Researcher: How does a small protein grip a surface where charged side chains sit among hydrophobic ones, across both strands and loops? That is the problem at this site on the tRNA-binding domain of methionine--tRNA ligase from Rhodopirellula baltica.

The target sequence is: DFMKVDLRVARVLSAEHVPEANKLLKLTLGLGGDETRQVFAGIKAAYDPEKLVGRLVVMVANLKPRKMRFGLSEGMVTAAGPGGEEVFVLGIDEGALPGQRVH

The starting minibinder, 80 residues long, is: GEDLANLRWTPTYMEADPKDDAGPYISYEATTADGRRTFWINVSLEDGKVRLVLKENGSARDQIKKSVAAAKAEVRRLLQ

In silico complex, binder last:
Amino acid sequence: DFMKVDLRVARVLSAEHVPEANKLLKLTLGLGGDETRQVFAGIKAAYDPEKLVGRLVVMVANLKPRKMRFGLSEGMVTAAGPGGEEVFVLGIDEGALPGQRVH
Amino acid sequence: GEDLANLRWTPTYMEADPKDDAGPYISYEATTADGRRTFWINVSLEDGKVRLVLKENGSARDQIKKSVAAAKAEVRRLLQ
């Protein structure tokens, strides 16, 4: 058997640069109520952190936390594209709420 | 204050990982006796820069520190 990927709607509550990182932004993602996840995402070349705050994104929510040099990453933001400046974070229609499961 | 001599710091060599923007580093891990807090002191082998990482009750935090000594001092403060 394989583990199903748990995709959730999340709101970007904060986004900031990571000193000394060339590719990473540090995001705090809200899943509804007081539930949050810290995620490091390689989207710096494509996104101004100030413009990410308040957006709804689609995250992988069932990953084990991953230890990194810069901190602990508690999930993954889904995106398309080849990378670099051509990274397209997946969005969702207006009306979706943090914590809703993609199915 | 709390006696930090009771924390056991276990070093692990961490290989470079380009996906994480990370050169190689040493990670010193300690967990409190009650298991509720885990600390990592991550020291870059490229330039010696230090981060303190804490996981407590499902919450994660990270802080830039001037040195390993400063990271240990912050752990002491947090355990008081």

Modeller: All structures and binding effects here are computed rather than measured, so they may be mistaken. Each design mutates the reference, the top-ranked binder so far, and is compared with it.

Researcher: The starting design has no reliable pose, so the contacts of its loop residue Asp47 are unknown. Assume D47W is introduced. Is binding predicted to drop?

Modeller: Yes, it is predicted to drop. The pose stays uncertain, leaving no contacts to explain why.

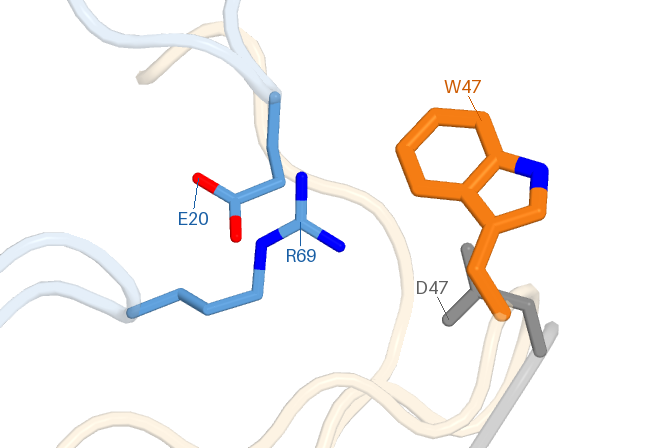
D47W, with the old side chain gray, the new one orange, and target Glu20 and Arg69 blue. Only one of the repeated predictions is pictured each time, with dashes for its possible hydrogen bonds; some don't hold up in repeat predictions, and the text doesn't count them.

Researcher: Binder Ser59, in strand 5, also has no known partners. Does the S59R design bind less or more avidly?

Modeller: More avidly, by prediction, and it becomes the reference. A pose is now defined, with Arg59 just brushing target Thr36 and Glu74. A positive charge near that glutamate may help, though such light contact explains little.

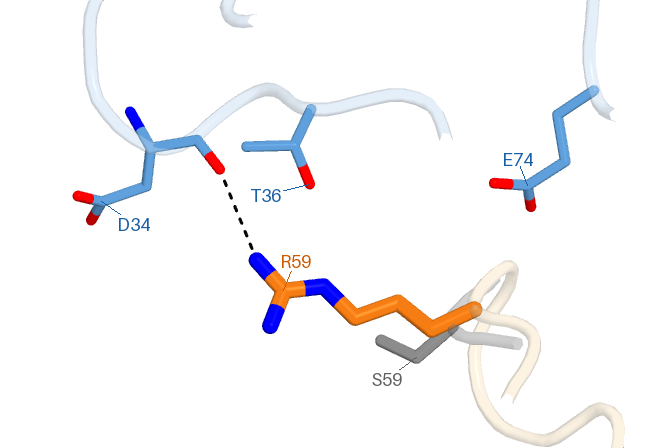
S59R with target Asp34, Thr36 and Glu74.

Researcher: In a binder loop, Asp20 forms a salt bridge with target Arg66 and rests against Met68. What is the expected outcome of D20V?

Modeller: Probably diminished binding, with no dependable pose. Valine can offer hydrophobic contact but cannot pair with arginine, so the missing charge is a likely cause.

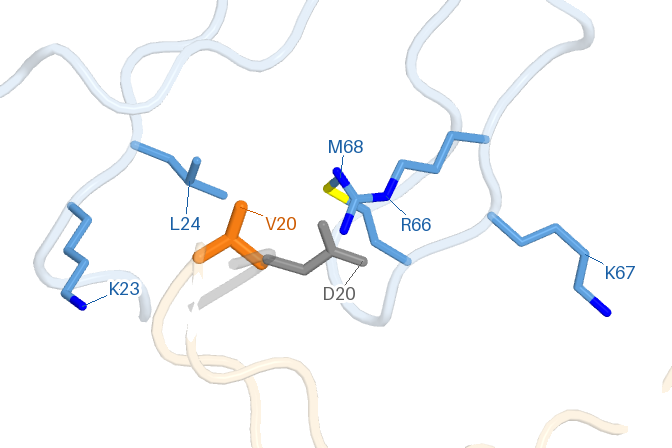
D20V with target Arg66, Lys67 and Met68.

Researcher: Binder Val53, in strand 4, lies against target Gly71. For binding, is V53Y an upgrade or a downgrade?

Modeller: A large predicted downgrade, and the binder's placement becomes uncertain. Glycine lets a partner come close to the backbone, which may leave too little space for a tyrosine ring.

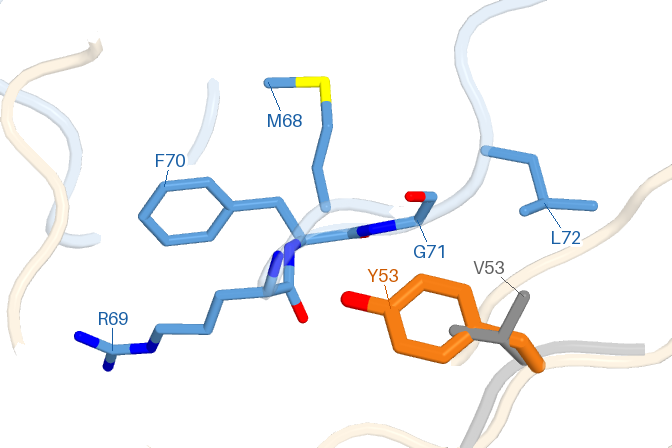
V53Y laid onto the reference pose, with target Phe70, Gly71 and Leu72.

Researcher: On the same strand, binder Arg51 hydrogen-bonds to the backbone of target Pro19 and Phe70, and leans on Phe70. Does R51L make the binder stick better?

Modeller: No, predicted binding is much worse, and no clear pose emerges. Leucine's side chain donates no hydrogen bonds, so it presumably cannot link those two target segments.

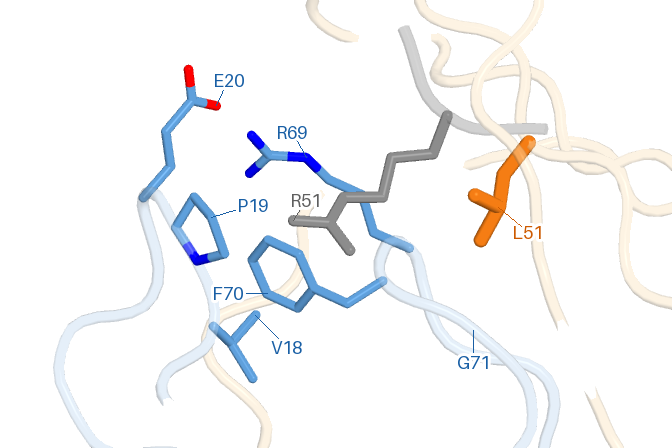
R51L with target Pro19, Glu20 and Phe70.

Researcher: Binder Glu29, in strand 2, only grazes target Lys67. Should E29Q be considered a downgrade?

Modeller: Yes, a steep one in the predictions, without a reliable pose. Glutamine keeps the shape but removes the charge, so attraction to the lysine may matter. That faint contact does not explain the size of the loss.

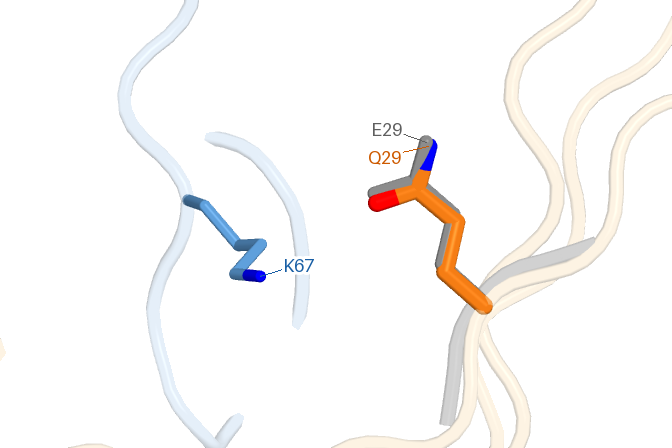
E29Q laid onto the reference pose, with target Lys67.

Researcher: Binder loop residue Asp21 nestles against target Ala21 through Leu24, hydrogen-bonding to the backbone of Asn22, Lys23 and Leu24. With D21W, is binding predicted to drop?

Modeller: Yes, it is predicted to drop sharply, and the pose is unresolved. A small carboxylate can accept hydrogen bonds from several backbone NH groups at once. Tryptophan cannot, and probably crowds the target loop too.

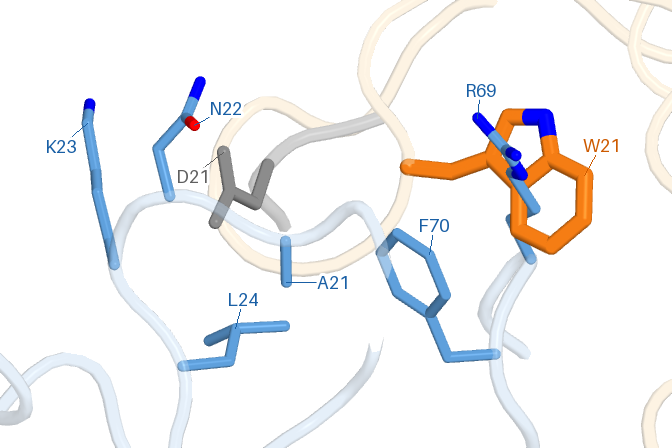
D21W laid onto the reference pose, with target Ala21 through Leu24.

Researcher: D20T puts threonine in place of binder Asp20, the partner of target Arg66 and Met68. Does this design bind less or more avidly?

Modeller: Less avidly, as modelled, with no settled pose. Polar threonine and nonpolar valine both lose ground, which suggests the charge matters, although their shared branching near the backbone could also strain the loop.

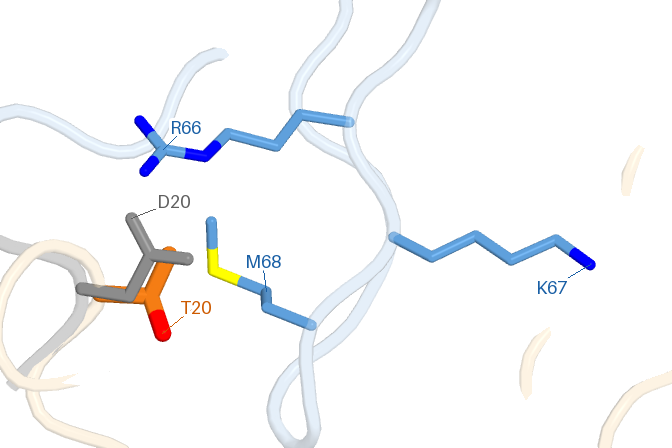
D20T with target Arg66, Lys67 and Met68.

Researcher: Binder Ala60, in strand 5, touches target Leu72. What is the expected outcome of A60L?

Modeller: Probably greatly diminished binding, and the complex is poorly defined. Alanine's methyl group may already fill the available space, so that leucine pushes the surfaces apart.

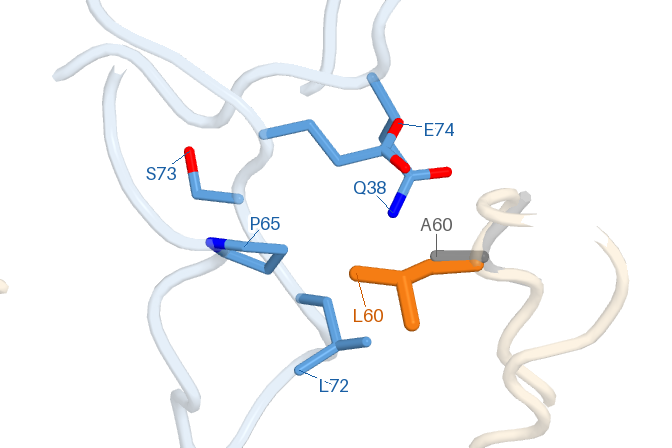
A60L laid onto the reference pose, with target Gln38, Leu72 and Glu74.

Researcher: D21H replaces the binder aspartate that holds the target backbone from Asn22 to Leu24. Upgrade or downgrade?

Modeller: A severe computed downgrade, with no trustworthy pose. Histidine is smaller than tryptophan and can accept a hydrogen bond, yet also fares badly. This points to a need for aspartate's compact, charged pair of oxygens.

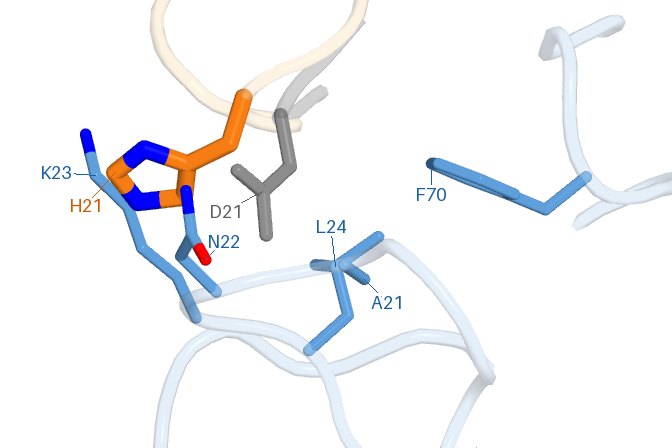
D21H laid onto the reference pose, with target Asn22, Lys23 and Leu24.

Researcher: Binder Asn42, in strand 3, hydrogen-bonds to the backbone of target Met68 and Arg69. Does N42W improve the grip?

Modeller: No, it is predicted to weaken it greatly, leaving the pose in doubt. Asparagine's short amide both donates and accepts hydrogen bonds, a role a bulky indole is unlikely to fill.

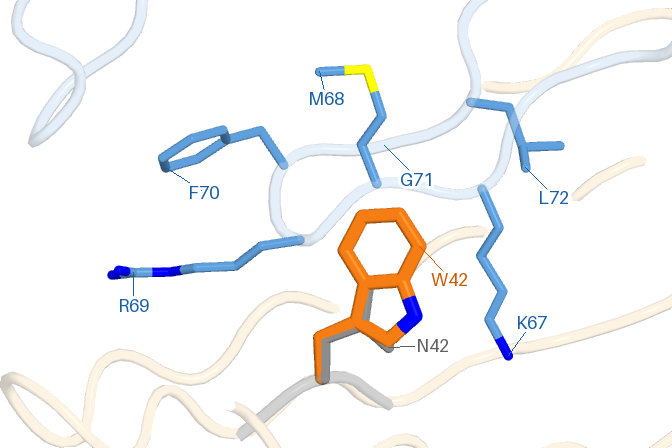
N42W laid onto the reference pose, with target Met68, Arg69 and Phe70.

Researcher: Binder Lys49, in strand 4, lies against target Glu20 and forms a salt bridge with it. Should K49R count as a downgrade?

Modeller: No, it is a predicted upgrade, and K49R/S59R becomes the reference. Arg49 still touches Glu20, but the salt bridge now comes from binder Arg51. Target Arg69 gains contact with binder Asn42 and a hydrogen bond from Ser44, while losing contact with Ala22. The benefit may lie in this wider rearrangement.

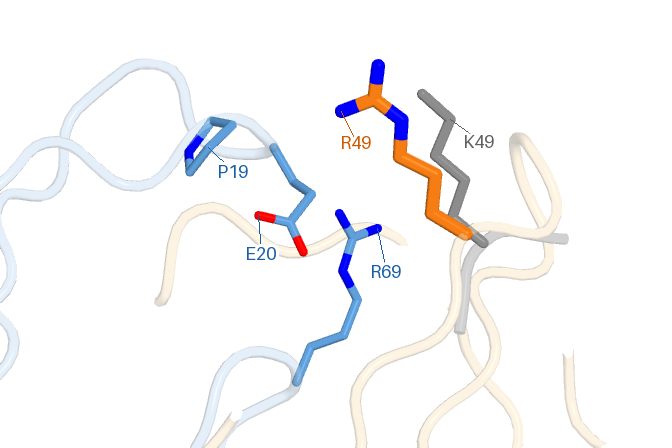
K49R with target Pro19, Glu20 and Arg69.

Researcher: Besides pairing with target Glu20, binder Arg51 rests on Phe70, hydrogen-bonds to its backbone and sits near the like charge of target Lys26. Assume R51P is introduced. Is binding predicted to drop?

Modeller: Yes, it is predicted to fall a long way, with no clear pose. Like leucine, proline removes arginine's polar bonds, which apparently outweighs any relief from repulsion. Lacking a backbone NH, it may also disrupt the strand.

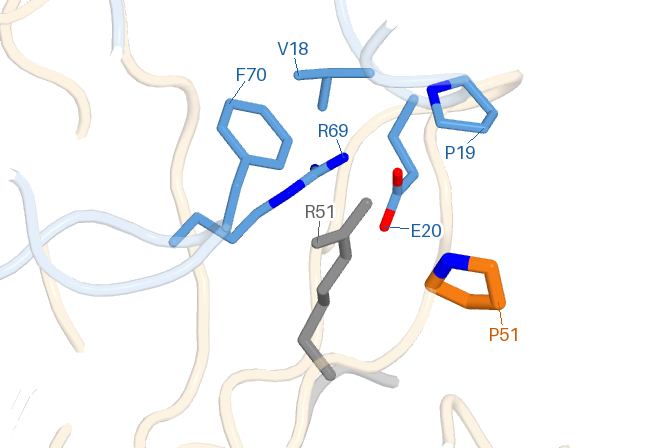
R51P laid onto the reference pose, with target Pro19, Glu20 and Phe70.

Researcher: Binder Leu54, in strand 4, makes no consistent contact with the target. Does the L54Y design bind less or more avidly?

Modeller: Far more avidly, by prediction, so K49R/L54Y/S59R is the new reference. Tyr54 only skims target Leu72. Binder Ala22 regains target Arg69, and binder Ala60 reaches target Gln38. Lost are binder Asp17's salt bridge to Arg66, binder Trp40's contact with Leu72 and binder Ser44's hydrogen bond to Arg69. These shifts do not readily explain the gain; tyrosine may alter how the sheet sits.

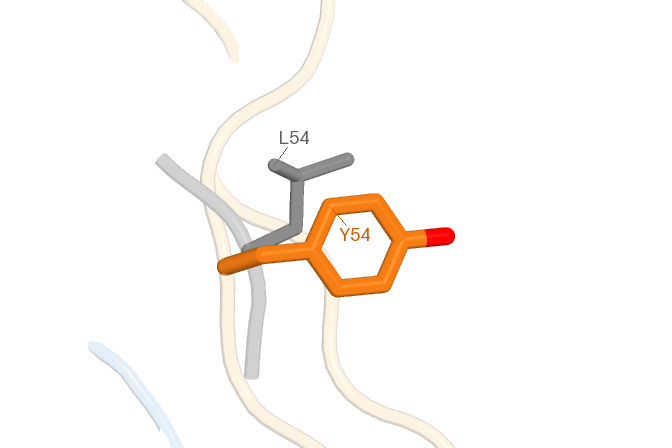
L54Y, with no target residue close enough to be drawn.

Researcher: Binder loop residue Ala22 sits against target Arg69. What is the expected outcome of A22W?

Modeller: Probably much weaker binding, without a dependable pose. Tryptophan can stack on arginine, but here its bulk may dislodge the binder loop carrying Asp20 and Asp21.

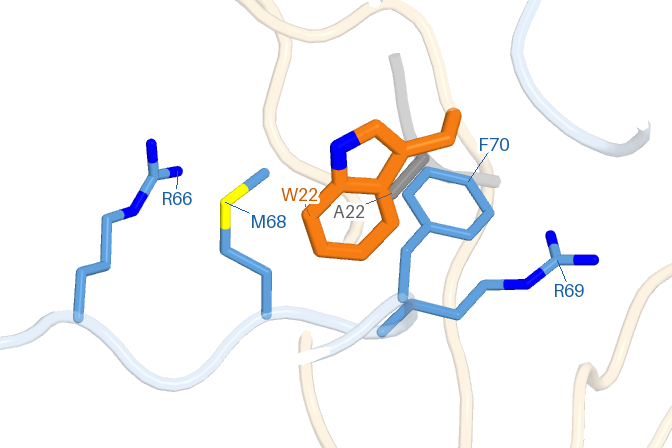
A22W with target Arg66, Met68, Arg69 and Phe70.

Researcher: In this reference, binder Asn42 presses against target Arg69 as well as bonding to the Met68 and Arg69 backbone. Is N42W an upgrade or a downgrade here?

Modeller: Again a large predicted downgrade with an uncertain pose. The same result in both backgrounds supports the idea that a small polar group suits this spot.

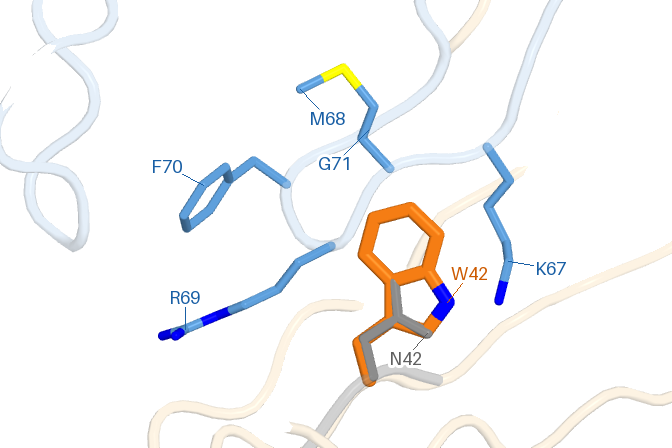
N42W laid onto the reference pose, with target Lys67, Met68 and Arg69.

Researcher: Binder Val53 now contacts both target Gly71 and Leu72. Does V53F make the binder stick better?

Modeller: No, modelled binding is far worse, although Phe53 keeps both contacts. Binder Asp21 and Trp40 gain contact with target Phe70 and Leu72 respectively, and binder Glu29 forms a salt bridge with Lys67. But binder Tyr25 loses its hydrogen bond to the target's Arg69 backbone, Ser27 loses its bond to Lys67, and Asn42 no longer presses on Arg69. As with tyrosine, the ring probably takes too much room, shifting the neighboring strands.

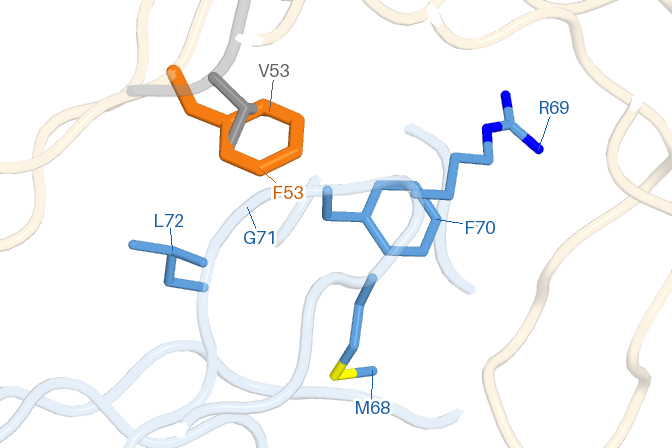
V53F with target Arg69, Gly71 and Leu72.

Researcher: Binder Ala60 now touches target Gln38 and Leu72. Should A60T be considered a downgrade?

Modeller: Yes, a large one is predicted. Thr60 keeps both partners and binder Asp17 regains its salt bridge with target Arg66, but binder Val53 loses target Leu72. Together with A60L, this suggests that even modest extra bulk upsets a close fit.

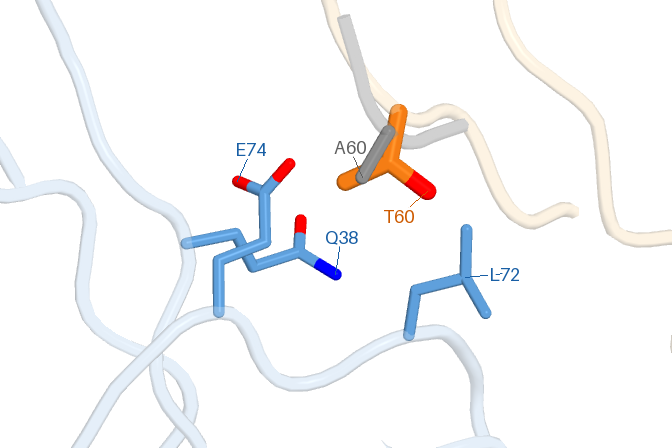
A60T with target Gln38, Leu72 and Glu74.

Researcher: Which design ranks best overall?

Modeller: K49R/L54Y/S59R, which is predicted to bind far better than the start and has a confidently modelled interface.

Its sequence is: GEDLANLRWTPTYMEADPKDDAGPYISYEATTADGRRTFWINVSLEDGRVRLVYKENGRARDQIKKSVAAAKAEVRRLLQ

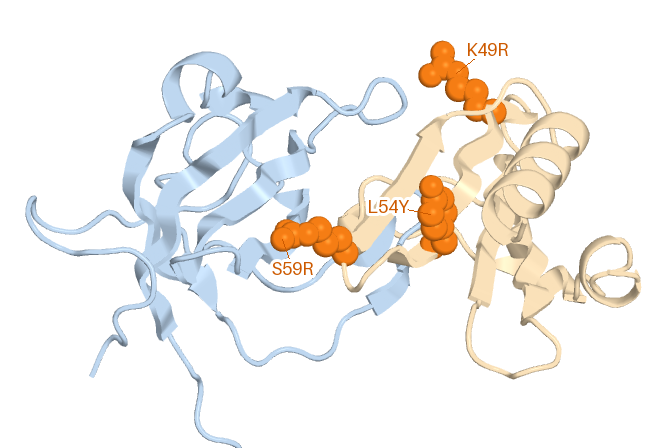
The final complex, with the target pale blue, the binder pale orange and the K49R/L54Y/S59R side chains as orange spheres.

Researcher: What does this target want from a binder?

Modeller: The predictions favor polar side chains that grip its exposed backbone: binder Asp21 at target Asn22 to Leu24, binder Asn42 at Met68 and Arg69, and binder Arg51 at Phe70. They also favor matching charges, with binder Asp20 opposite target Arg66, binder Arg49 and Arg51 beside Glu20, and perhaps binder Glu29 near Lys67.

Arginine is preferred at binder position 59, where it ends up bonding to the backbone of target Asp34, and tyrosine at 54, apparently for indirect reasons. Binder Tyr25, Ser27, Trp40, Lys55, Asp62 and Ile64 also line the interface, but no mutation tests them.

The close contacts favor small side chains at binder Ala22, Val53 and Ala60. The predictions argue against enlarging these, neutralizing the binder's acids at 20, 21 and 29, or trading hydrogen bonds to the target backbone for hydrophobic bulk.